Student: What is the starting design, and how does it sit?

Tutor: It is a nanobody against a DUF481 domain-containing protein from Gammaproteobacteria. All structures and outcomes here are computed predictions, untested by experiment.

Student: Here are the sequences, each numbered sequentially rather than by an antibody scheme.

Target: MLARAAGNYVWKISDTTTFSEELTIDAGQDSTISKSVTGLKSQVAGNLATKLTLTIKNTSDVPPGVEKTDTETAVTLVYGF

Starting nanobody: QVQLVESGGGSVQAGGSLRLSCAASGSVSSISAYGWFRQAPGKEREGVAALDRLFGDPYYANSVKGRFTVSLDNAKNTVYLQMNSLKPEDTALYYCAASDRDDFNLLSEETYDYWGQGTQVTVSA

Predicted complex (target, then binder):
């Protein structure tokens, strides 16, 4: 049995900068995964942008020795027209 | 692992519309982007449309801009391709693809590791 809920928020702060927040919950038979992704995207040239993200993921049922909460940050260059 | 199942393909006359669906299952929490690709007979597979999950930014091949719209129902992990003003040259096998990593070019095949089986779209003159 699998259930999912998702919420998304996007704020175009300016013509070149966008903030985003995504919250998701994936409920399974044995474990639930909750995830928050916070993003900031800023255009650096006509068809290039930089994307900064912070991901926090919590898994309710994990093997012994594995942490329930994972945190990841990323900086990515994105090409788009 | 992620599984992708396309549906909604079929035959339509030029000028018509079709809506493709792609349901994602499995490790769907890891997906960061979805893409639609197509392969016409005798041609290489090409990117058609893509969607960044977090920012919701769509990307389109020039040949379909203004006619096709990609969208996502994030709660259902289902991505759609609304195809309007269809032309015979849009005839192809259409594939849904997904990526679990941020990548530079969302219309490139190399960005995607997970692929569906494809759904046929045929547009008659």
């Amino acid at each position: 049995m699998l259930a999912r809920a998702a919420g998304n928020y996007v704020w175009k702060i300016s013509d070149t900068t966008t903030f985003s927040e995504e919250l998701t919950i994936d409920a399974g038979q044995d474990s639930t995964i909750s995830k928050s992704v916070t993003g900031l995207k800023s255009q650096v040239a006509g068809n290039l942008a930089t994307k900064l993200t912070l991901t926090i993921k919590n898994t309710s049922d994990v093997p012994p020795g594995v942490e329930k909460t994972d945190t990841e940050t990323a900086v990515t260059l994105v090409y788009g027209f | 692992q992620v599984q992708l199942v396309e549906s909604g393909g079929g035959s339509v006359q030029a000028g018509g519309s079709l809506r493709l669906s792609c349901a994602a299952s499995g490790s769907v929490s890891s997906i960061s982007a979805y893409g639609w690709f197509r392969q016409a007979p005798g041609k290489e597979r090409e990117g058609v449309a893509a969607l960044d999950r977090l920012f919701g930014d769509p990307y389109y091949a020039n040949s379909v801009k203004g006619r096709f719209t990609v969208s996502l129902d994030n709660a259902k992990n289902t991505v759609y391709l609304q195809m309007n003003s269809l032309k015979p040259e849009d005839t192809a096998l259409y594939y849904c693809a997904a990526s679990d990593r941020d990548d530079f070019n969302l219309l490139s095949e190399e960005t995607y590791d997970y692929w569906g089986q494809g759904t046929q779209v045929t547009v008659s003159a």

What touches what?

Tutor: The binder lies across the target's strands. In CDR2, Asp52, Arg53 and Asp57 form salt bridges with target Lys51, Glu22 and Lys41 respectively, while Leu54 and Phe55 pack against the sheet. In CDR3, Asp102 also pairs with Lys51, and Phe104 lies along target Leu77 to Tyr79.

Student: What comes of changing the binder's valine 28 to leucine, serine 30 to alanine, aspartate 52 to tyrosine and aspartate 102 to serine?

Tutor: Computed binding goes down sharply, with no reliable pose. Removing both partners of target Lys51 probably matters more than altering the marginal CDR1 contacts. The starting design remains our template, the best so far.

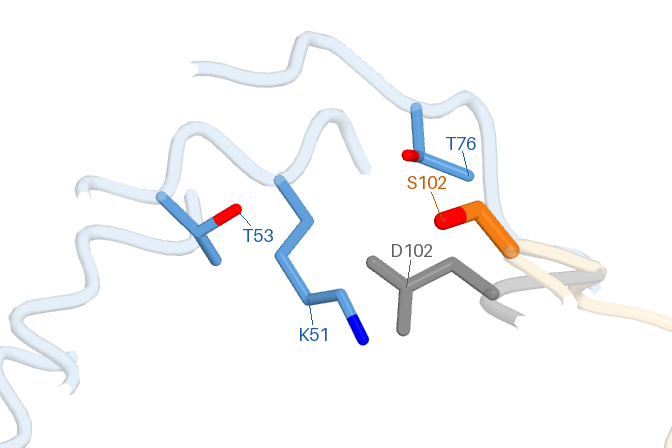
Aspartate 102 to serine, overlaid on the template's pose near target Lys51 and Thr76, with the old side chain gray, the new orange and target residues blue. Here and below, any dashes link polar atoms that lie close in one sampled model; a bond that most other predictions lack is treated as absent in the text.

Student: And phenylalanine 55 to isoleucine with aspartate 102 to glutamate?

Tutor: The predicted effect is strongly negative, and placement becomes uncertain. Phe55 covers target Thr18, Ser20, Gly39, Leu40, Lys41 and Lys51. Glycine leaves room for a flat ring, which branched isoleucine may replace poorly.

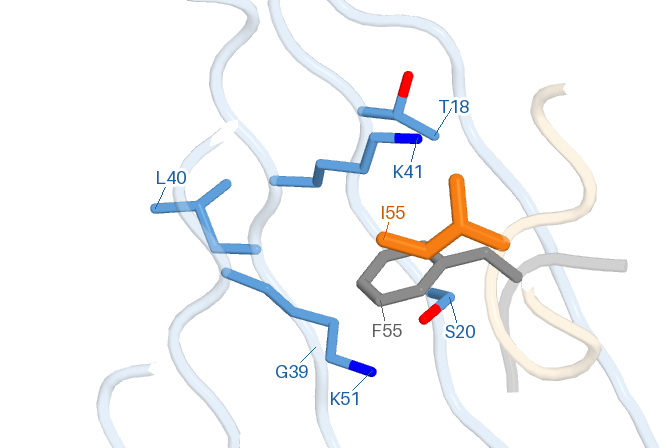
Phenylalanine 55 to isoleucine, beside target Thr18, Gly39 and Lys41.

Student: Next come valine 28 to isoleucine, arginine 53 to tyrosine, aspartate 102 to asparagine and phenylalanine 104 to arginine.

Tutor: Computed binding goes far down, without a dependable pose. The charges that pair with target Glu22 and Lys51 disappear from 53 and 102, and Arg104 may be unwelcome on this lysine-bearing face.

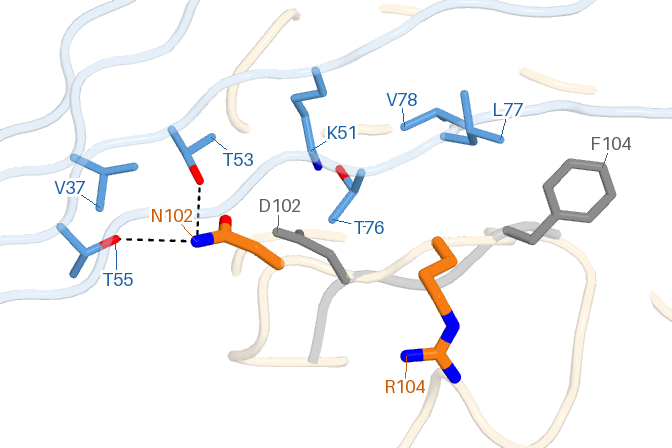
Phenylalanine 104 to arginine and aspartate 102 to asparagine, near target Lys51, Thr76 and Val78.

Student: What about serine 29 to lysine, arginine 53 to asparagine, leucine 54 to glutamine and phenylalanine 104 to tryptophan?

Tutor: The predicted effect is heavily negative, leaving no trustworthy arrangement. Asn53 cannot form the salt bridge to target Glu22, and polar Gln54 may suit Val37 poorly, but neither is tested alone.

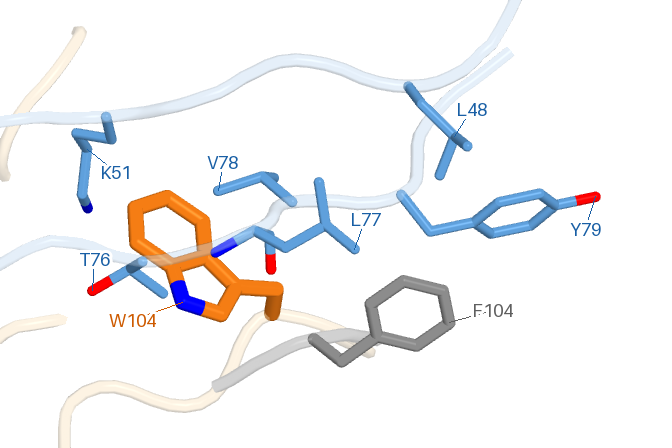
Phenylalanine 104 to tryptophan, overlaid on the template's pose near target Leu77, Val78 and Tyr79.

Student: Suppose CDR3 takes aspartate 102 to glutamate, asparagine 105 to tyrosine, leucine 106 to alanine and leucine 107 to glycine.

Tutor: Computed binding goes up, and this becomes the template. Positions 105 to 107 previously make no lasting contact. Now Tyr105 rests on target Tyr79, while Ala106 bonds to it backbone to backbone and touches Gly80 and Phe81. Binder Tyr59 and Ala61 also reach Phe81. Smaller side chains may let the loop settle closer, although Glu102 trades the Lys51 salt bridge for a backbone hydrogen bond and approaches like-charged Glu72.

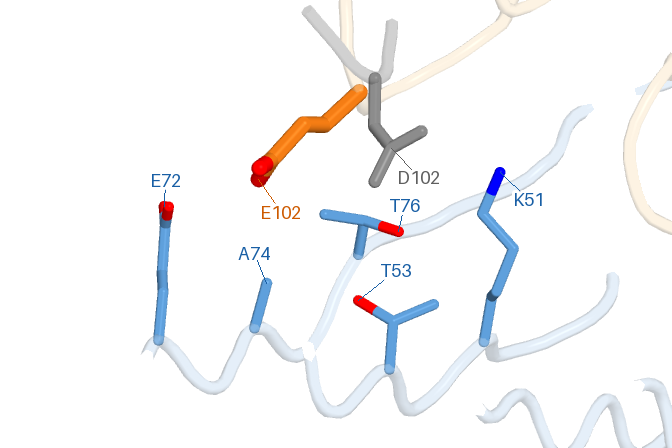
Aspartate 102 to glutamate, among target Lys51, Glu72 and Thr76.

Student: How about phenylalanine 104 to tyrosine and glycine 107 to valine?

Tutor: The predicted effect is negative. Tyr104 still touches target Val78 but loses the backbone hydrogen bonds to Leu77 and Tyr79. Val107, like glycine, only grazes Phe81. Either change might disturb the loop's alignment.

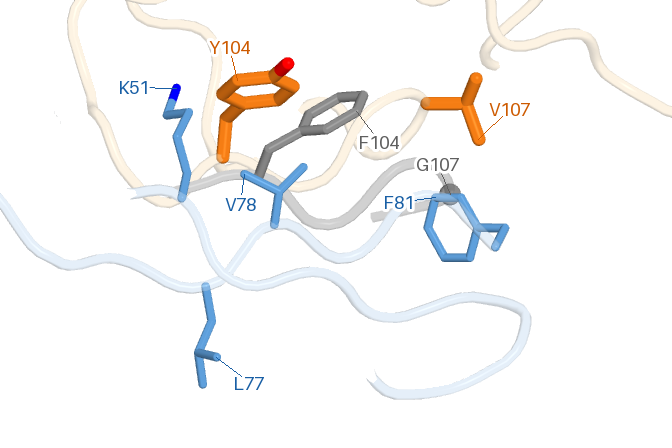
Phenylalanine 104 to tyrosine and glycine 107 to valine, near target Leu77, Val78 and Phe81.

Student: Then aspartate 57 to arginine with phenylalanine 104 to arginine?

Tutor: Down goes computed binding, steeply, with no convincing pose. Asp57 pairs with target Lys41, so reversing its charge plausibly turns attraction into repulsion, and Arg104 adds further positive charge.

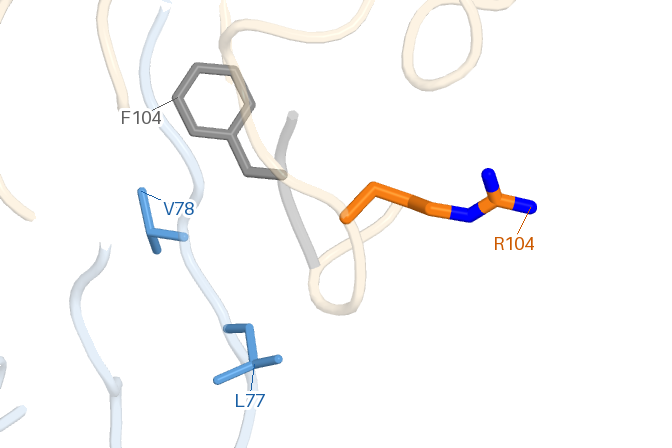
Phenylalanine 104 to arginine, overlaid on the template's pose beside target Leu77 and Val78.

Student: What do serine 29 to proline and leucine 54 to tryptophan do?

Tutor: Their predicted effect is severely negative, and the pose is unresolved. Tryptophan may be too large for Leu54's place against target Ser20 and Val37, or proline may distort CDR1.

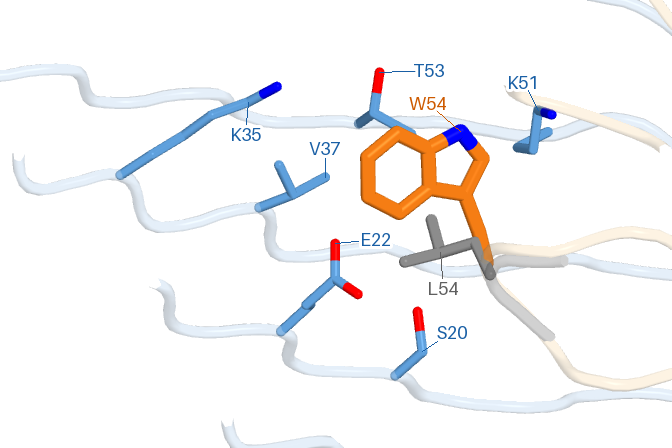
Leucine 54 to tryptophan, near target Ser20, Glu22 and Val37.

Student: Take arginine 53 to histidine, aspartate 57 to glutamine, glutamate 102 to asparagine and alanine 106 to asparagine.

Tutor: Computed binding goes down a long way. His53 holds target Glu22 by a hydrogen bond instead of a salt bridge, and Gln57 scarcely reaches Lys41. Asn102 loses the bond to Lys51, while Asn106 keeps Tyr79 but leaves Phe81. The missing charge pairs are plausible causes.

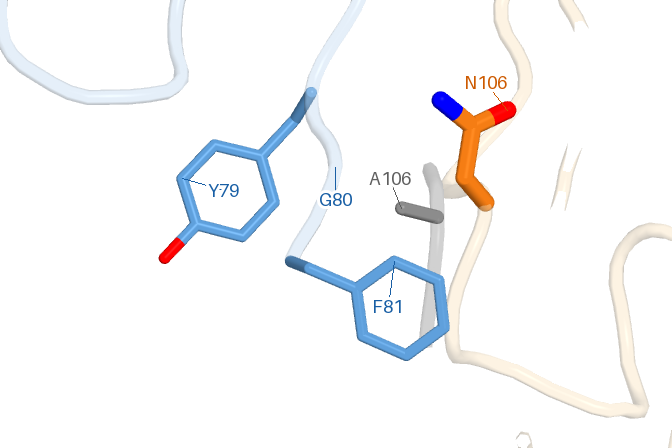
Alanine 106 to asparagine, beside target Tyr79, Gly80 and Phe81.

Student: And leucine 54 to histidine, tyrosine 59 to valine and glutamate 102 to tyrosine?

Tutor: The predicted effect is large and negative. His54 and Tyr102 gain hydrogen bonds to target Glu22 and Glu72 respectively. But short Val59 retains only Phe81, losing tyrosine's bond to Lys41 and its packing against Val78 and Gly80. The new bonds apparently cannot compensate.

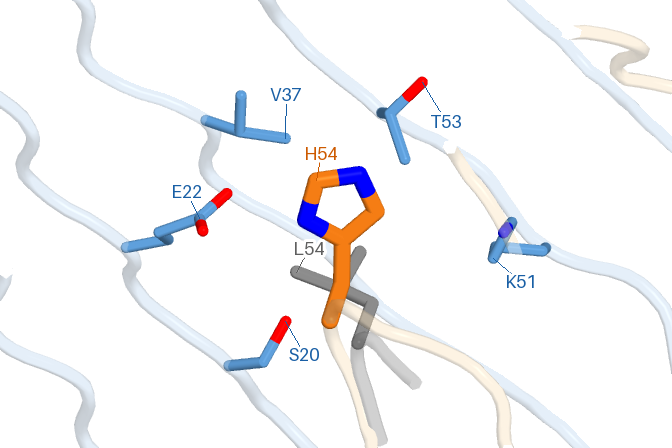
Leucine 54 to histidine, near target Ser20, Glu22 and Val37.

Student: What follows from aspartate 52 to tyrosine with phenylalanine 55 to methionine?

Tutor: Computed binding goes down drastically, and no pose is credible. Both residues contact target Lys51 in the template, so losing the acid and the ring together may unseat CDR2.

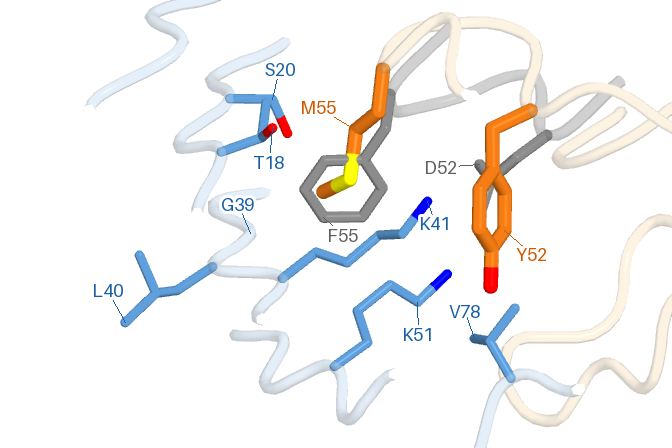
Phenylalanine 55 to methionine and aspartate 52 to tyrosine, near target Gly39, Lys41 and Lys51.

Student: Now serine 32 to aspartate and tyrosine 105 to alanine?

Tutor: The predicted effect is positive, so both enter the template. Asp32, like serine, has no stable contact, and Ala105 gives up most of the packing on target Tyr79. Elsewhere, binder Asp52 gains a salt bridge to Lys41, Leu54 reaches Glu22 and Asp103 meets Leu77. The changed residues' own contacts don't explain the gain, though extra negative charge may suit the target's lysines.

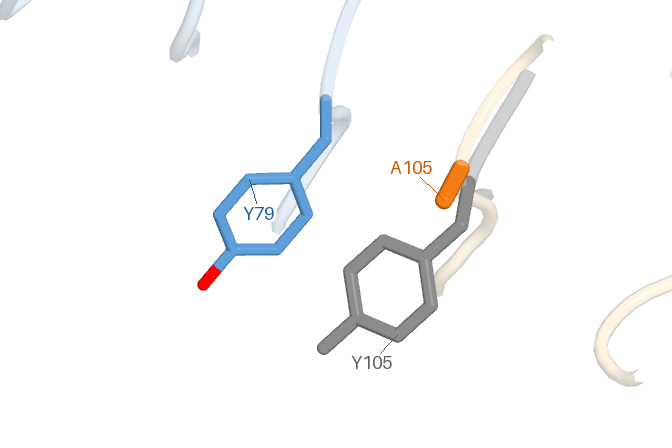
Tyrosine 105 to alanine, beside target Tyr79.

Student: Consider aspartate 52 to glutamine, leucine 54 to threonine, aspartate 57 to tryptophan and phenylalanine 104 to lysine.

Tutor: Computed binding goes far down, with the binder's position in doubt. Asp52 and Asp57 between them engage target Lys12, Lys41 and Lys51. Removing both while adding a lysine probably spoils that charge match.

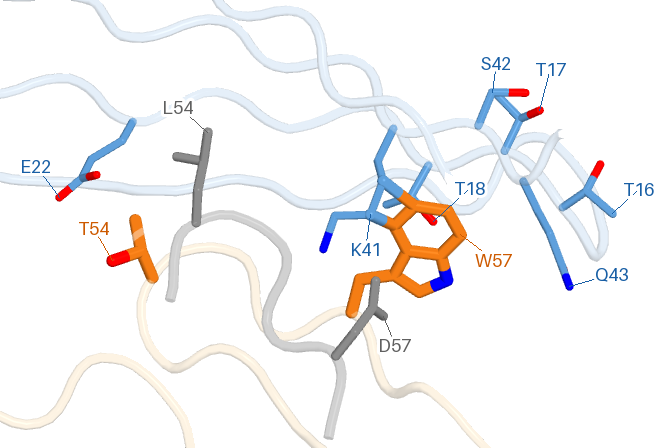
Leucine 54 to threonine and aspartate 57 to tryptophan, near target Thr18, Glu22 and Lys41.

Student: What about alanine 50 to serine, leucine 54 to proline, aspartate 57 to asparagine and alanine 105 to methionine?

Tutor: Here the predicted effect is negative. Ser50 still only brushes target Phe81, Pro54 keeps leucine's contacts and adds Ser20, and Met105 packs against Tyr79. Neutral Asn57, however, loses the salt bridges to Lys12 and Lys41, which may outweigh the added packing.

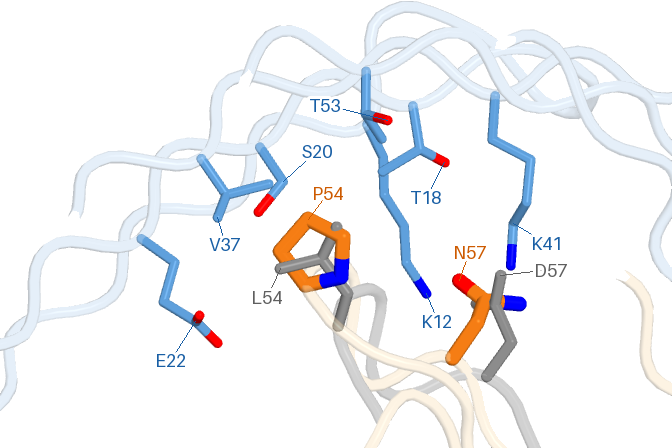
Leucine 54 to proline and aspartate 57 to asparagine, near target Lys12, Ser20 and Lys41.

Student: And arginine 53 to asparagine, phenylalanine 55 to glutamine and aspartate 103 to tyrosine?

Tutor: Computed binding goes down greatly. Asn53 lets go of target Glu22. Gln55 hydrogen-bonds to Ser20 but leaves Gly39, Leu40 and Lys51, and Tyr103 keeps Leu77 but not Thr76. Binder Asp52 also loses Lys51, suggesting a wider loosening of CDR2.

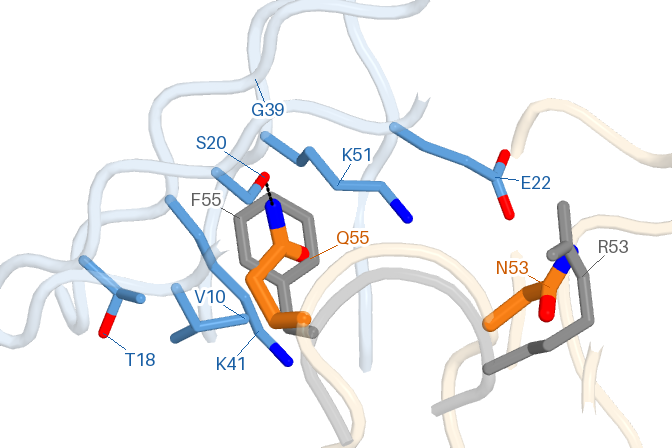
Phenylalanine 55 to glutamine and arginine 53 to asparagine, near target Ser20, Glu22 and Gly39.

Student: How do leucine 54 to phenylalanine, phenylalanine 55 to serine and aspartate 103 to glutamate fare?

Tutor: Their predicted effect is negative. Ser55 swaps broad packing for hydrogen bonds to target Lys12 and Lys41, and Glu103 shifts from Thr76 toward Tyr79. Phe54 reaches Gly39, perhaps partly replacing the missing ring.

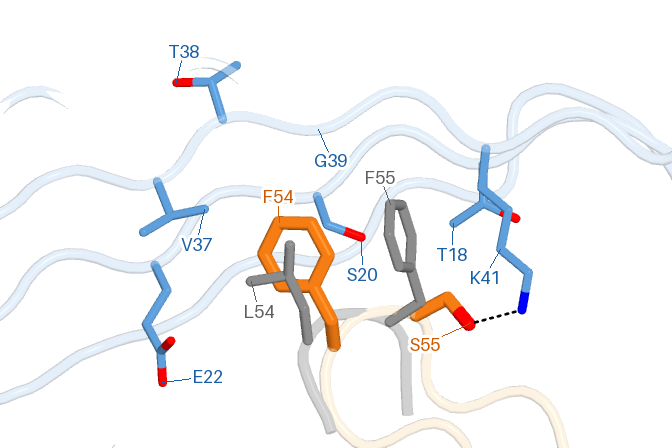
Phenylalanine 55 to serine and leucine 54 to phenylalanine, near target Val37, Gly39 and Lys41.

Student: Next are aspartate 52 to serine, aspartate 57 to valine, aspartate 103 to leucine and alanine 106 to tyrosine.

Tutor: Computed binding goes steeply down, and no clear pose emerges. The target's lysines lose their partners at 52 and 57, and Tyr106 may crowd the spot where alanine meets Gly80 and Phe81.

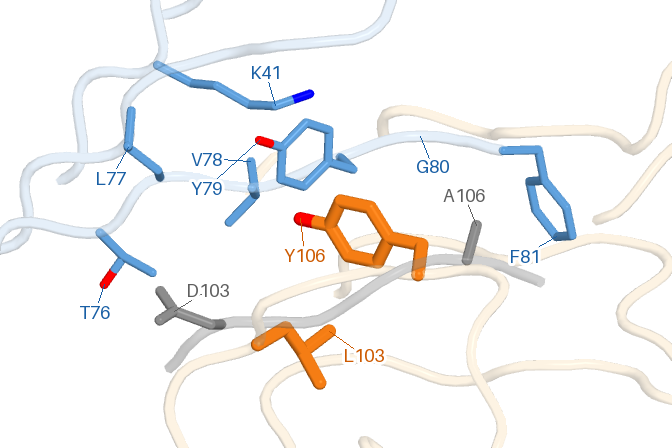
Alanine 106 to tyrosine and aspartate 103 to leucine, along target Thr76 to Phe81.

Student: What of alanine 33 to valine, glycine 56 to aspartate and phenylalanine 104 to aspartate?

Tutor: The predicted effect is positive, and all three join the template. Position 33 stays out of contact. Unlike glycine, Asp56 reaches the target, touching Val10 and making a backbone hydrogen bond to Lys12. Asp104 gives up packing on Val78 but keeps the backbone bonds to Leu77 and Tyr79, so the ring appears dispensable. Binder Asp32 now pairs with Lys51, although Asp57 loses Lys12 and Ala106 loses Gly80 and Phe81. Added negative charge may again help.

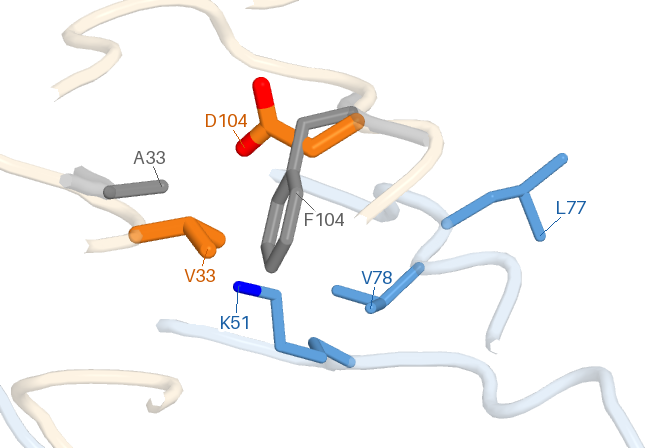
Phenylalanine 104 to aspartate and alanine 33 to valine, with target Lys51, Leu77 and Val78.

Student: And arginine 53 to alanine, aspartate 56 to tyrosine and tyrosine 59 to phenylalanine?

Tutor: Computed binding goes down sharply. Ala53 loses the salt bridge to target Glu22, and Tyr56 leaves Val10 and Lys12 for Asn8. Phe59 keeps its packing but lacks the hydroxyl that bonds to Lys41, which binder Asp52 also releases. These polar losses probably add up.

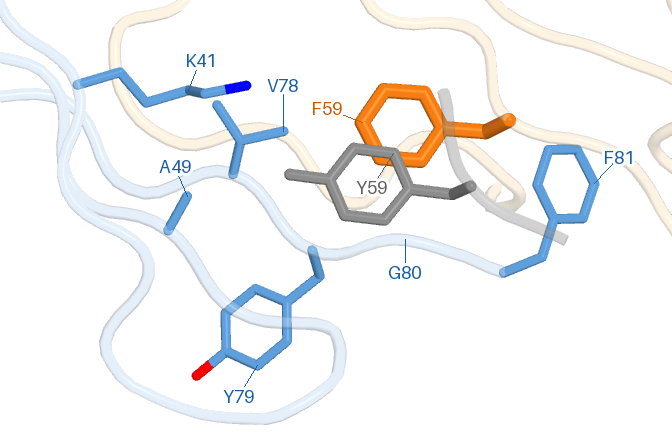
Tyrosine 59 to phenylalanine, near target Lys41, Val78 and Phe81.

Student: Which design comes out best?

Tutor: The template carrying Asp32, Val33, Asp56, Glu102, Asp104, Ala105, Ala106 and Gly107. Its predicted binding is far above the start's, and its interface is modelled with confidence.

Final nanobody: QVQLVESGGGSVQAGGSLRLSCAASGSVSSIDVYGWFRQAPGKEREGVAALDRLFDDPYYANSVKGRFTVSLDNAKNTVYLQMNSLKPEDTALYYCAASDREDDAAGSEETYDYWGQGTQVTVSA

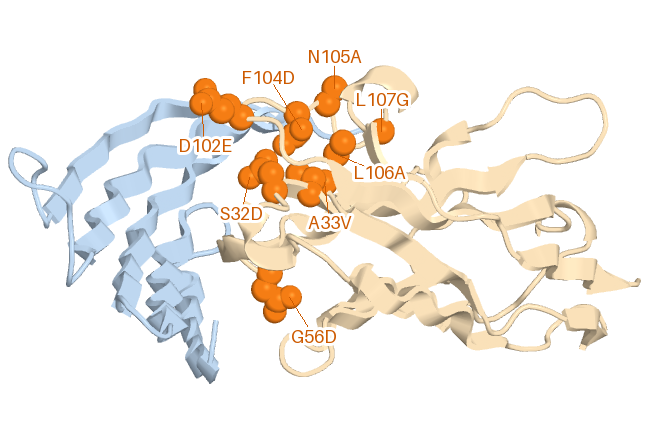
The whole final complex, with the target pale blue, the binder pale orange and side chains that differ from the start as orange spheres.

Student: So what does this target want from a binder?

Tutor: The predictions favor acids at binder positions 32, 52 and 57 facing target Lys41 and Lys51, another at 56 near Lys12, and arginine at 53 for Glu22. They favor leucine at 54 against Val37, phenylalanine at 55 over Gly39, and tyrosine at 59, bonding to Lys41 while packing on Val78 and Phe81. CDR3 does best with its backbone paired to target Leu77 and Tyr79, acids at 102 to 104 and small residues at 105 to 107.

Since changes always come in groups, each preference is an inference. The patterns to avoid are removing CDR2's charges, replacing Phe55, placing positive charge at 57 or 104, and adding bulk at 106 or 107.